# Designing a nanobody against a Micromonosporaceae phosphoribosyltransferase domain-containing protein

The nanobody covers a largely hydrophobic patch where a helix, a loop and a strand meet on its target, a phosphoribosyltransferase domain-containing protein from Micromonosporaceae.

Target sequence: MTSRTAQRTFTHRRVLRLTAHAYEQAVNLLAREVTNRIGPIEAIIGIANGGVPLSHSLAARLDARVLRVDAQHNPTDTIYTQATGHVTLDLRPLTTVLRDTRLLGNVLLVDDICGTGATIDALYPRLIPYLWAGSVVHTAVLCRNTGADYNPHLWIWDTDDWVHFPWEAPLPIATPVEDLAVPDTAQHH

Starting nanobody: QVQLVESGGGSVQAGGSLRLSCAASGKSIRSLAIGWFRQAPGKEREGVAALSFGPLNLYYADSVKGRFTVSLDNAKNTVYLQMNSLKPEDTALYYCAANDNRDDISIKPEEYDYWGQGTQVTVSA

Here is the predicted structure of the unmutated complex.
Amino acid sequence: MTSRTAQRTFTHRRVLRLTAHAYEQAVNLLAREVTNRIGPIEAIIGIANGGVPLSHSLAARLDARVLRVDAQHNPTDTIYTQATGHVTLDLRPLTTVLRDTRLLGNVLLVDDICGTGATIDALYPRLIPYLWAGSVVHTAVLCRNTGADYNPHLWIWDTDDWVHFPWEAPLPIATPVEDLAVPDTAQHH
Amino acid sequence: QVQLVESGGGSVQAGGSLRLSCAASGKSIRSLAIGWFRQAPGKEREGVAALSFGPLNLYYADSVKGRFTVSLDNAKNTVYLQMNSLKPEDTALYYCAANDNRDDISIKPEEYDYWGQGTQVTVSA
Repeated sequence: MTSRTAQRTFTHRRVLRLTAHAYEQAVNLLAREVTNRIGPIEAIIGIANGGVPLSHSLAARLDARVLRVDAQHNPTDTIYTQATGHVTLDLRPLTTVLRDTRLLGNVLLVDDICGTGATIDALYPRLIPYLWAGSVVHTAVLCRNTGADYNPHLWIWDTDDWVHFPWEAPLPIATPVEDLAVPDTAQHH
Repeated sequence: QVQLVESGGGSVQAGGSLRLSCAASGKSIRSLAIGWFRQAPGKEREGVAALSFGPLNLYYADSVKGRFTVSLDNAKNTVYLQMNSLKPEDTALYYCAANDNRDDISIKPEEYDYWGQGTQVTVSA
């Protein structure tokens, strides 16, 4: 049992809205940063469910293989849900495709949000058996919540409230929103 | 402030197996880069395996590839070195080492700030 408990930061002042246009610009930026800082990507592992759209968008730009792992960090998808500290992982989508092979080279682990970092932290030990020596697993997300105690290798926004993604159901009309503006450069660690 | 305690060493016949443990305290293992080193009498200390998290990166020395495997248990804040198909030339004092720069994997002992006391592994013919 760990003594550290990171929590997502939500100010409740507004919902941070990622528009479809800003999403496409952010994916372009992230793909360029991956190419410049990492180089060719052999495989992208999308952390389901939130990371799956991003994994496919990035794979199209990076000409990379797409793989999937399932993770449930929260018991529900209710807005403003805090991390429970318990992550349930299912690697069967990955292992079914890999069978007796292993990944080699640069691998990109992708999610929409790094909330507390707990999912990435739980997943790294589980990936080790599926890597050849010399392989490197990098992490990239769109949003890093300011409450996270883990920094992904690459991310676009530091966020301090709930993020609404363009593939999600529309927000209620009266919801206070702030549109995320795409920066010139990605954040990196 | 980080403390490392190795365990699991011992004597084994060639072809046997041992699992070394490195229990860390003071910091979460995910915040560290971890190296396994060994030193045989009269020889220089050499890197055996290394693990970093900032990206996830694994290194094994050529002499142990396919025989040694790193694993970890975050709940116990412990890194393991599984040593299979042991040979007499694997006989050495094995050390766990760590540094705060979890982003860079290294096999150079001078890049590591924290060291365990070592655990002896002896492999007889």

Numbering is sequential along each chain, not an antibody scheme. Initially, the binder's CDR2 loop lies against target Tyr124, Ile128, Leu131 and the strand from Val136 to His138. Binder Arg30 in CDR1 forms a salt bridge with target Asp121, while framework residues Leu72 and Asn74 also meet the helix.

Every structure and change in binding here is computed, not measured. Each variant is made from the baseline, the best design so far, and compared with it.

## 1. Asn57→Asp and Leu58→His

Is binding impaired by Asn57→Asp and Leu58→His in CDR2? Yes, severely, according to the prediction. In the baseline, Asn57 rests on target Val136, and Leu58 on target Ile128 and Leu131. The variant cannot be placed reliably. Added charge and polarity may suit these greasy neighbours poorly, though neither substitution can be blamed alone.

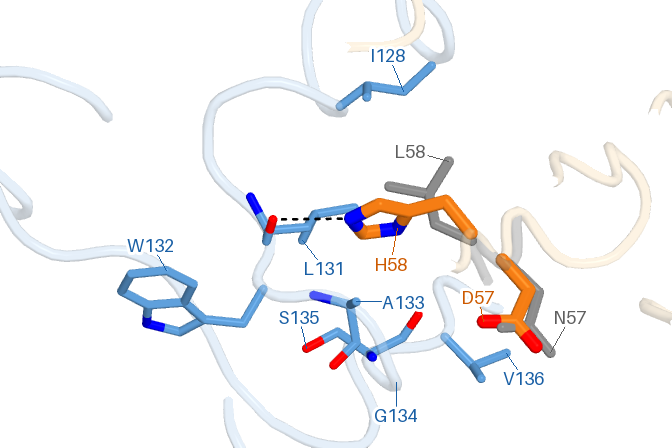
Leu58→His and Asn57→Asp (old side chains gray, new ones orange) beside target Ile128, Leu131 and Val136 (blue). Here and below, any dashes link polar atoms that lie close in one sampled model; the text follows the consensus of the predictions, so the two can differ.

## 2. Arg30→Leu and Leu56→Ile

Do Arg30→Leu in CDR1 and Leu56→Ile in CDR2 affect how the nanobody binds? They seem to: predicted binding weakens greatly. Leucine cannot keep Arg30's salt bridge to target Asp121, and isoleucine reshapes a side chain nestled among target Tyr124, Ile128, Leu131 and Val137. Either could matter, and no dependable structure emerges to separate them.

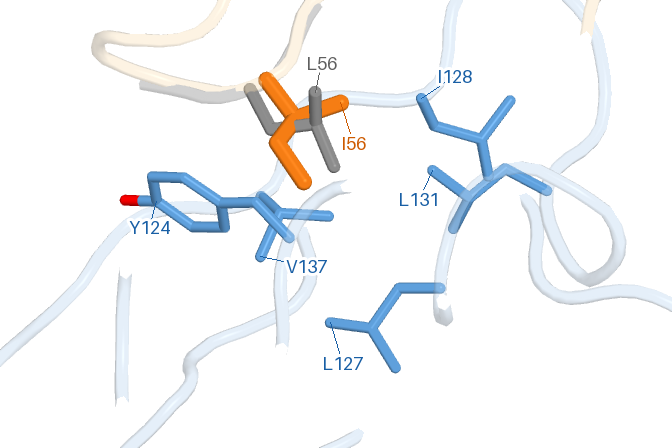
Leu56→Ile among target Tyr124, Leu127, Ile128, Leu131 and Val137.

## 3. Leu56→Asn

How does Leu56→Asn look for binding? Poor; modelled binding deteriorates sharply, with no convincing bound arrangement. Asparagine is close to leucine in size, but burying its amide among target Ile128, Leu131 and Val137 probably costs hydrogen bonds to water with little in return.

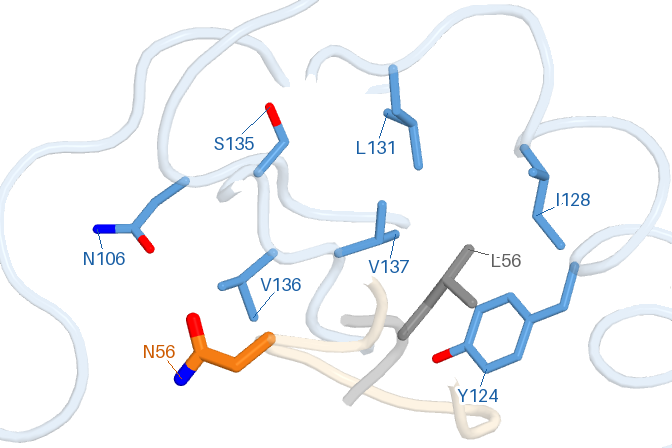
Leu56→Asn, laid onto the baseline's pose, near target Tyr124, Ile128, Leu131 and Val137.

## 4. Pro55→Arg and Leu58→Phe

Is binding impaired by Pro55→Arg and Leu58→Phe in CDR2? Not at all; it is predicted to be greatly enhanced, and this variant becomes the baseline.

Phe58 keeps leucine's contacts with target Ile128, Leu131 and Gly134, and its larger ring also reaches Trp132 and Ala133. Arg55 still lies on target Val136, gives up proline's packing on His138, and forms a backbone hydrogen bond with Val137 as binder Leu56 loses its own. Unlike proline, arginine has a backbone NH to offer. In CDR3, Arg102 gains hydrogen bonds to target Asn151 and His189. Either substitution, or both, may drive the gain.

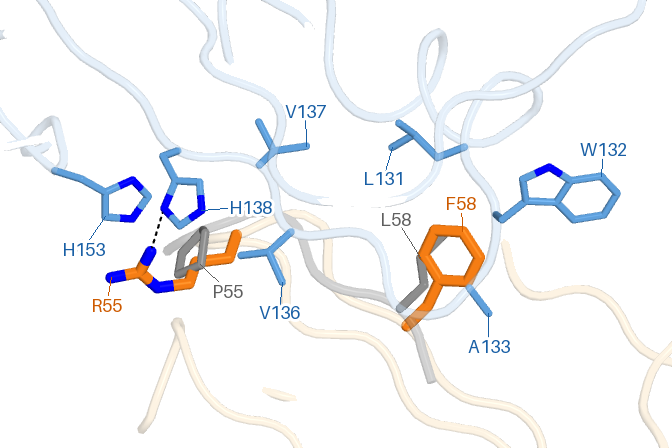
Leu58→Phe and Pro55→Arg with target Trp132, Ala133, Val136 and Val137.

## 5. Phe53→Val and Asn57→Ser

Do Phe53→Val and Asn57→Ser in CDR2 affect binding? They seem to: computed binding improves, and both are carried forward. Before and after, position 53 only grazes target Tyr124, and position 57 only brushes the area around target Ser135. Binder Arg102 gains a hydrogen bond to the backbone of target His189, but polar links to target Asp149, Asn151 and His153 disappear. These contacts do not explain the improvement.

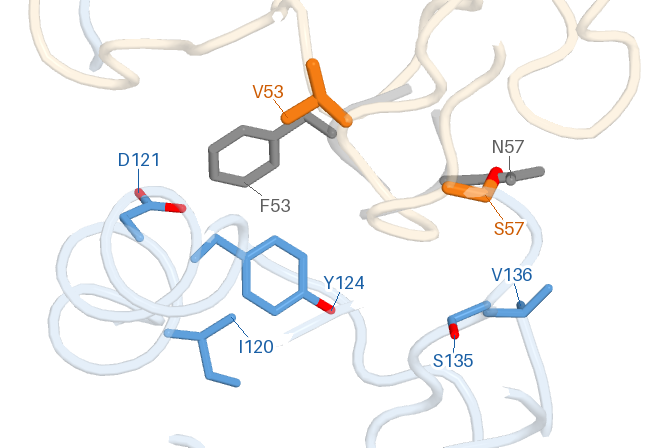
Phe53→Val and Asn57→Ser near target Tyr124, Ser135 and Val136.

## 6. Arg30→Ser and Arg102→Phe

How do Arg30→Ser in CDR1 and Arg102→Phe in CDR3 look for binding? Poor; predicted binding falls steeply. Arg30 pairs with target Asp121 and leans on Tyr150, whereas the short serine makes no lasting contact. Phe102 still touches target His189 but cannot keep arginine's hydrogen bonds to it. The lost polar contacts probably account for the drop, in unknown shares.

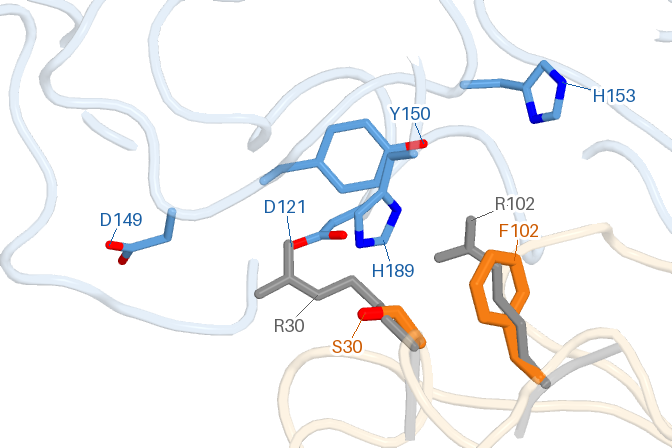
Arg102→Phe and Arg30→Ser with target Asp121, Tyr150 and His189.

## 7. Leu56→Ile and Ser57→Glu

Is binding impaired by Leu56→Ile and Ser57→Glu? Yes, it is expected to be badly impaired, and the model finds no trustworthy placement. Isoleucine branches closer to the backbone and may fit leucine's hydrophobic pocket poorly. Glutamate adds bulk and charge where serine just skims target Ser135 and Val136. Either could be responsible.

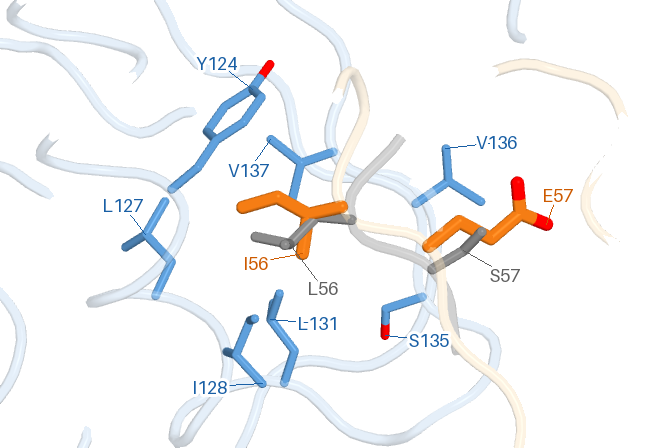
Leu56→Ile and Ser57→Glu near target Tyr124, Leu131, Ser135 and Val136.

## 8. Ser28→Pro and Leu56→Tyr

Do Ser28→Pro in CDR1 and Leu56→Tyr change binding? Apparently so: modelled binding becomes much weaker. Position 28 hardly meets target Met1 in either form. Tyr56 loses leucine's contacts with target Leu127, Ile128 and Leu131, reaching Ile120 and Tyr150 instead, while binder Gly54 loses its backbone hydrogen bonds to target Tyr124 and His153. Despite new hydrogen bonds, the bulky ring probably unsettles CDR2, although proline may contribute.

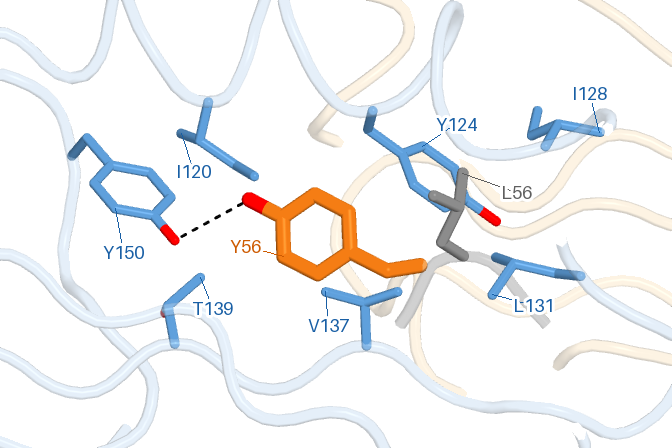
Leu56→Tyr among target Ile120, Tyr124, Val137 and Tyr150.

## 9. Arg55→Ala

How does Arg55→Ala look for binding? Unfavorable; computed binding deteriorates greatly. Arginine lies along target Val136 and His153, while alanine scarcely reaches the strand. The nanobody shifts, the backbone bond to target Val137 passes back to binder Leu56, and binder Gly54 loses its hydrogen bonds. This single substitution suggests that the long side chain holds the loop in position.

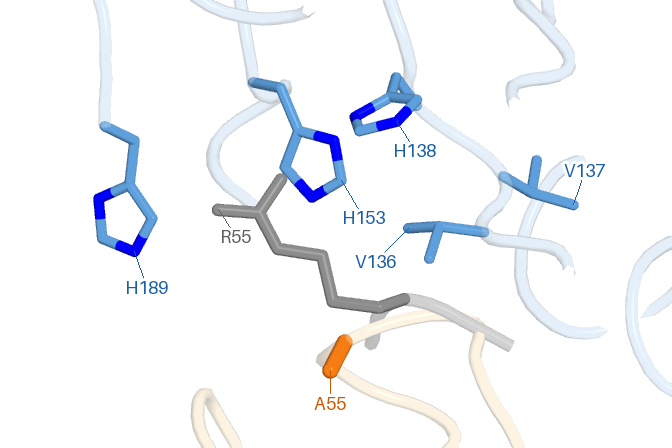
Arg55→Ala beside target Val136, Val137 and His153.

## 10. Ser28→Asp and Phe58→Val

Is binding impaired by Ser28→Asp and Phe58→Val? Yes, the predicted loss is large, and the bound structure is uncertain. Valine is probably too short to span target Ile128, Leu131, Trp132 and Ala133 as phenylalanine does. Ser28 is peripheral, but an effect of the new charge there cannot be excluded.

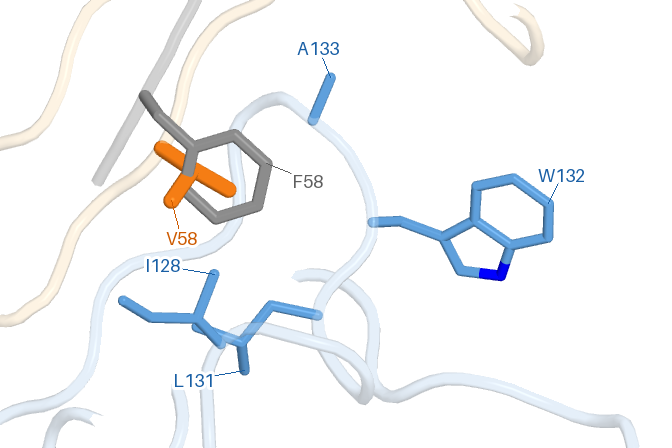
Phe58→Val against target Ile128, Leu131, Trp132 and Ala133.

## 11. Leu56→Phe

Does Leu56→Phe affect how the nanobody binds? It seems to: predicted binding weakens drastically, leaving no reliable complex. Leucine fits among target Tyr124, Leu127, Ile128, Leu131 and Val137. Phenylalanine is also hydrophobic, so the likely problem is the size and shape of its rigid ring.

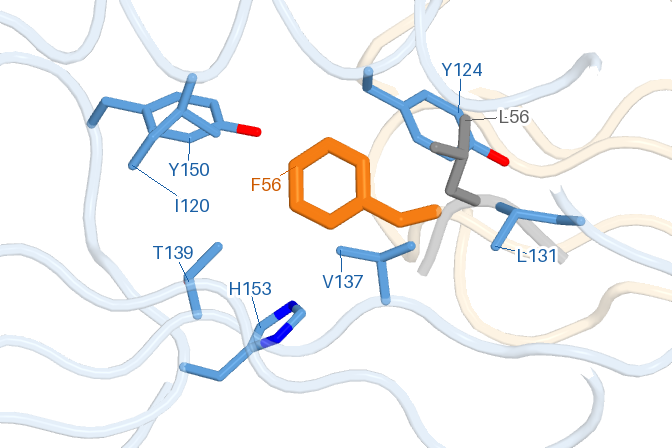
Leu56→Phe with target Tyr124, Leu131, Val137 and Tyr150.

## 12. Arg55→Lys and Phe58→Met

How do Arg55→Lys and Phe58→Met look for binding? Unpromising; modelled binding declines. Lysine preserves arginine's contacts with target Val136, Val137 and His153, and methionine keeps phenylalanine's except for target Trp132. Losing that aromatic contact is a plausible cause, though lysine may also be an imperfect replacement.

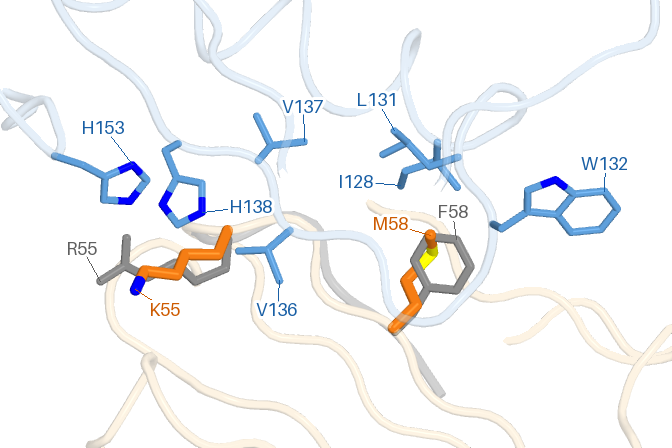
Phe58→Met and Arg55→Lys near target Leu131, Trp132, Val136 and His153.

## 13. Gly54→Ser

Is binding impaired by Gly54→Ser in CDR2? No, it is predicted to be enhanced, and serine joins the baseline. The backbone hydrogen bonds to target Tyr124 and His153 remain, and the new hydroxyl also bonds to His153. Binder Arg55 gains a hydrogen bond to that histidine, and binder Ser57 one to the backbone of target Ser135. A small polar group appears to extend the existing network without crowding it.

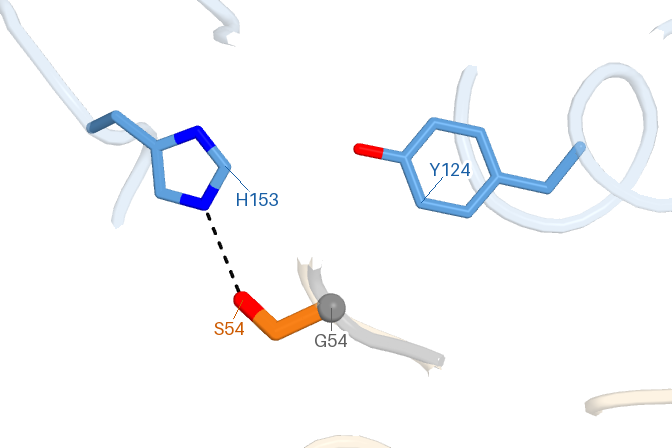
Gly54→Ser with target Tyr124 and His153.

## 14. Leu56→Ile and Phe58→Val

Do Leu56→Ile and Phe58→Val alter binding? They appear to: computed binding is far weaker, with no credible placement. The original side chains both press on target Ile128 and Leu131. Their replacements branch at the β-carbon, and valine is much smaller than phenylalanine, so the pair probably covers this surface less well.

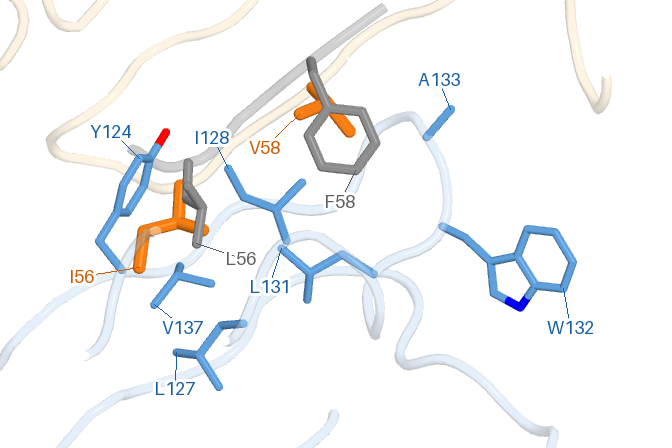
Leu56→Ile and Phe58→Val among target Tyr124, Ile128, Leu131 and Trp132.

## 15. Val53→Phe and Ser54→Ile

How do Val53→Phe and Ser54→Ile look for binding? Poor; predicted binding deteriorates, so the baseline stands. Phe53, like valine, only grazes target Tyr124. Ile54 keeps the backbone bond to that tyrosine but loses serine's bonds to target His153, and the backbone bond to target Val137 moves from binder Arg55 to Leu56. The disturbed network may explain the decline, though the substitutions are not tested separately.

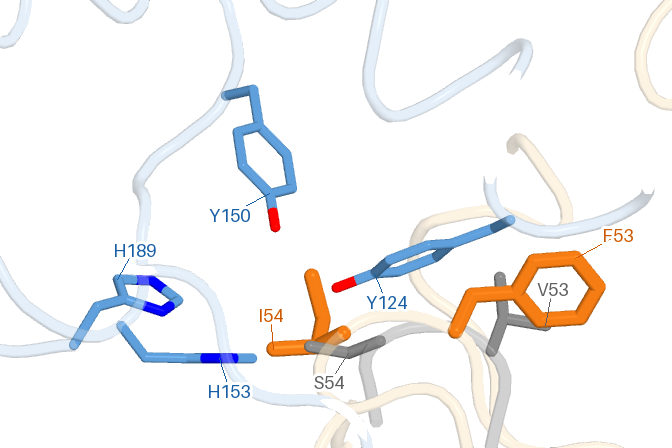
Ser54→Ile and Val53→Phe near target Tyr124, Tyr150 and His153.

## What this target wants from a binder

The best design is variant 13, predicted to bind far better than the start. It carries Phe53→Val, Gly54→Ser, Pro55→Arg, Asn57→Ser and Leu58→Phe.

Its sequence: QVQLVESGGGSVQAGGSLRLSCAASGKSIRSLAIGWFRQAPGKEREGVAALSVSRLSFYYADSVKGRFTVSLDNAKNTVYLQMNSLKPEDTALYYCAANDNRDDISIKPEEYDYWGQGTQVTVSA

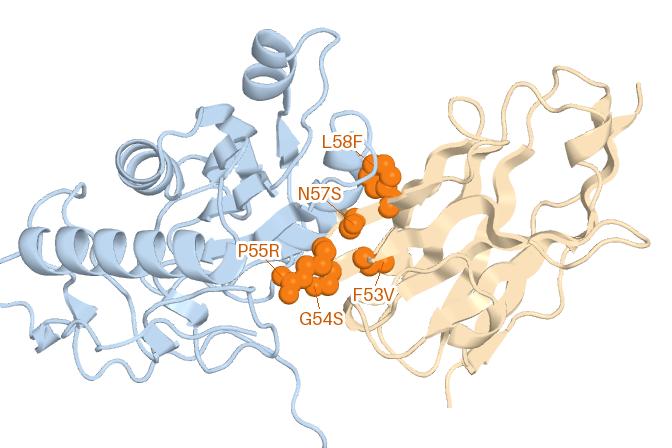
The whole final complex, with the target pale blue, the binder pale orange and side chains that differ from the start as orange spheres.

The predictions favor a hydrophobic centre supplied by CDR2: leucine at 56 in the pocket between the target's helix and strand, and phenylalanine at 58 reaching from target Ile128 to Trp132. Beside these, they favor a small hydrogen-bonding serine at 54 and a long arginine at 55, both engaging target His153. Valine at 53 and serine at 57 are favored as a pair, for unclear reasons.

Around the edge, they favor keeping binder Arg30 against target Asp121 and binder Arg102 against target His189, though these are only tested together. Framework Leu72 and Asn74 contact the helix but are never varied.

The predictions argue most consistently against replacing Leu56: asparagine and phenylalanine each do badly alone, as does every pair containing isoleucine or tyrosine there. They also disfavor alanine at 55 and, on evidence from paired substitutions only, acidic residues at 57, smaller or more polar residues at 58, and isoleucine at 54.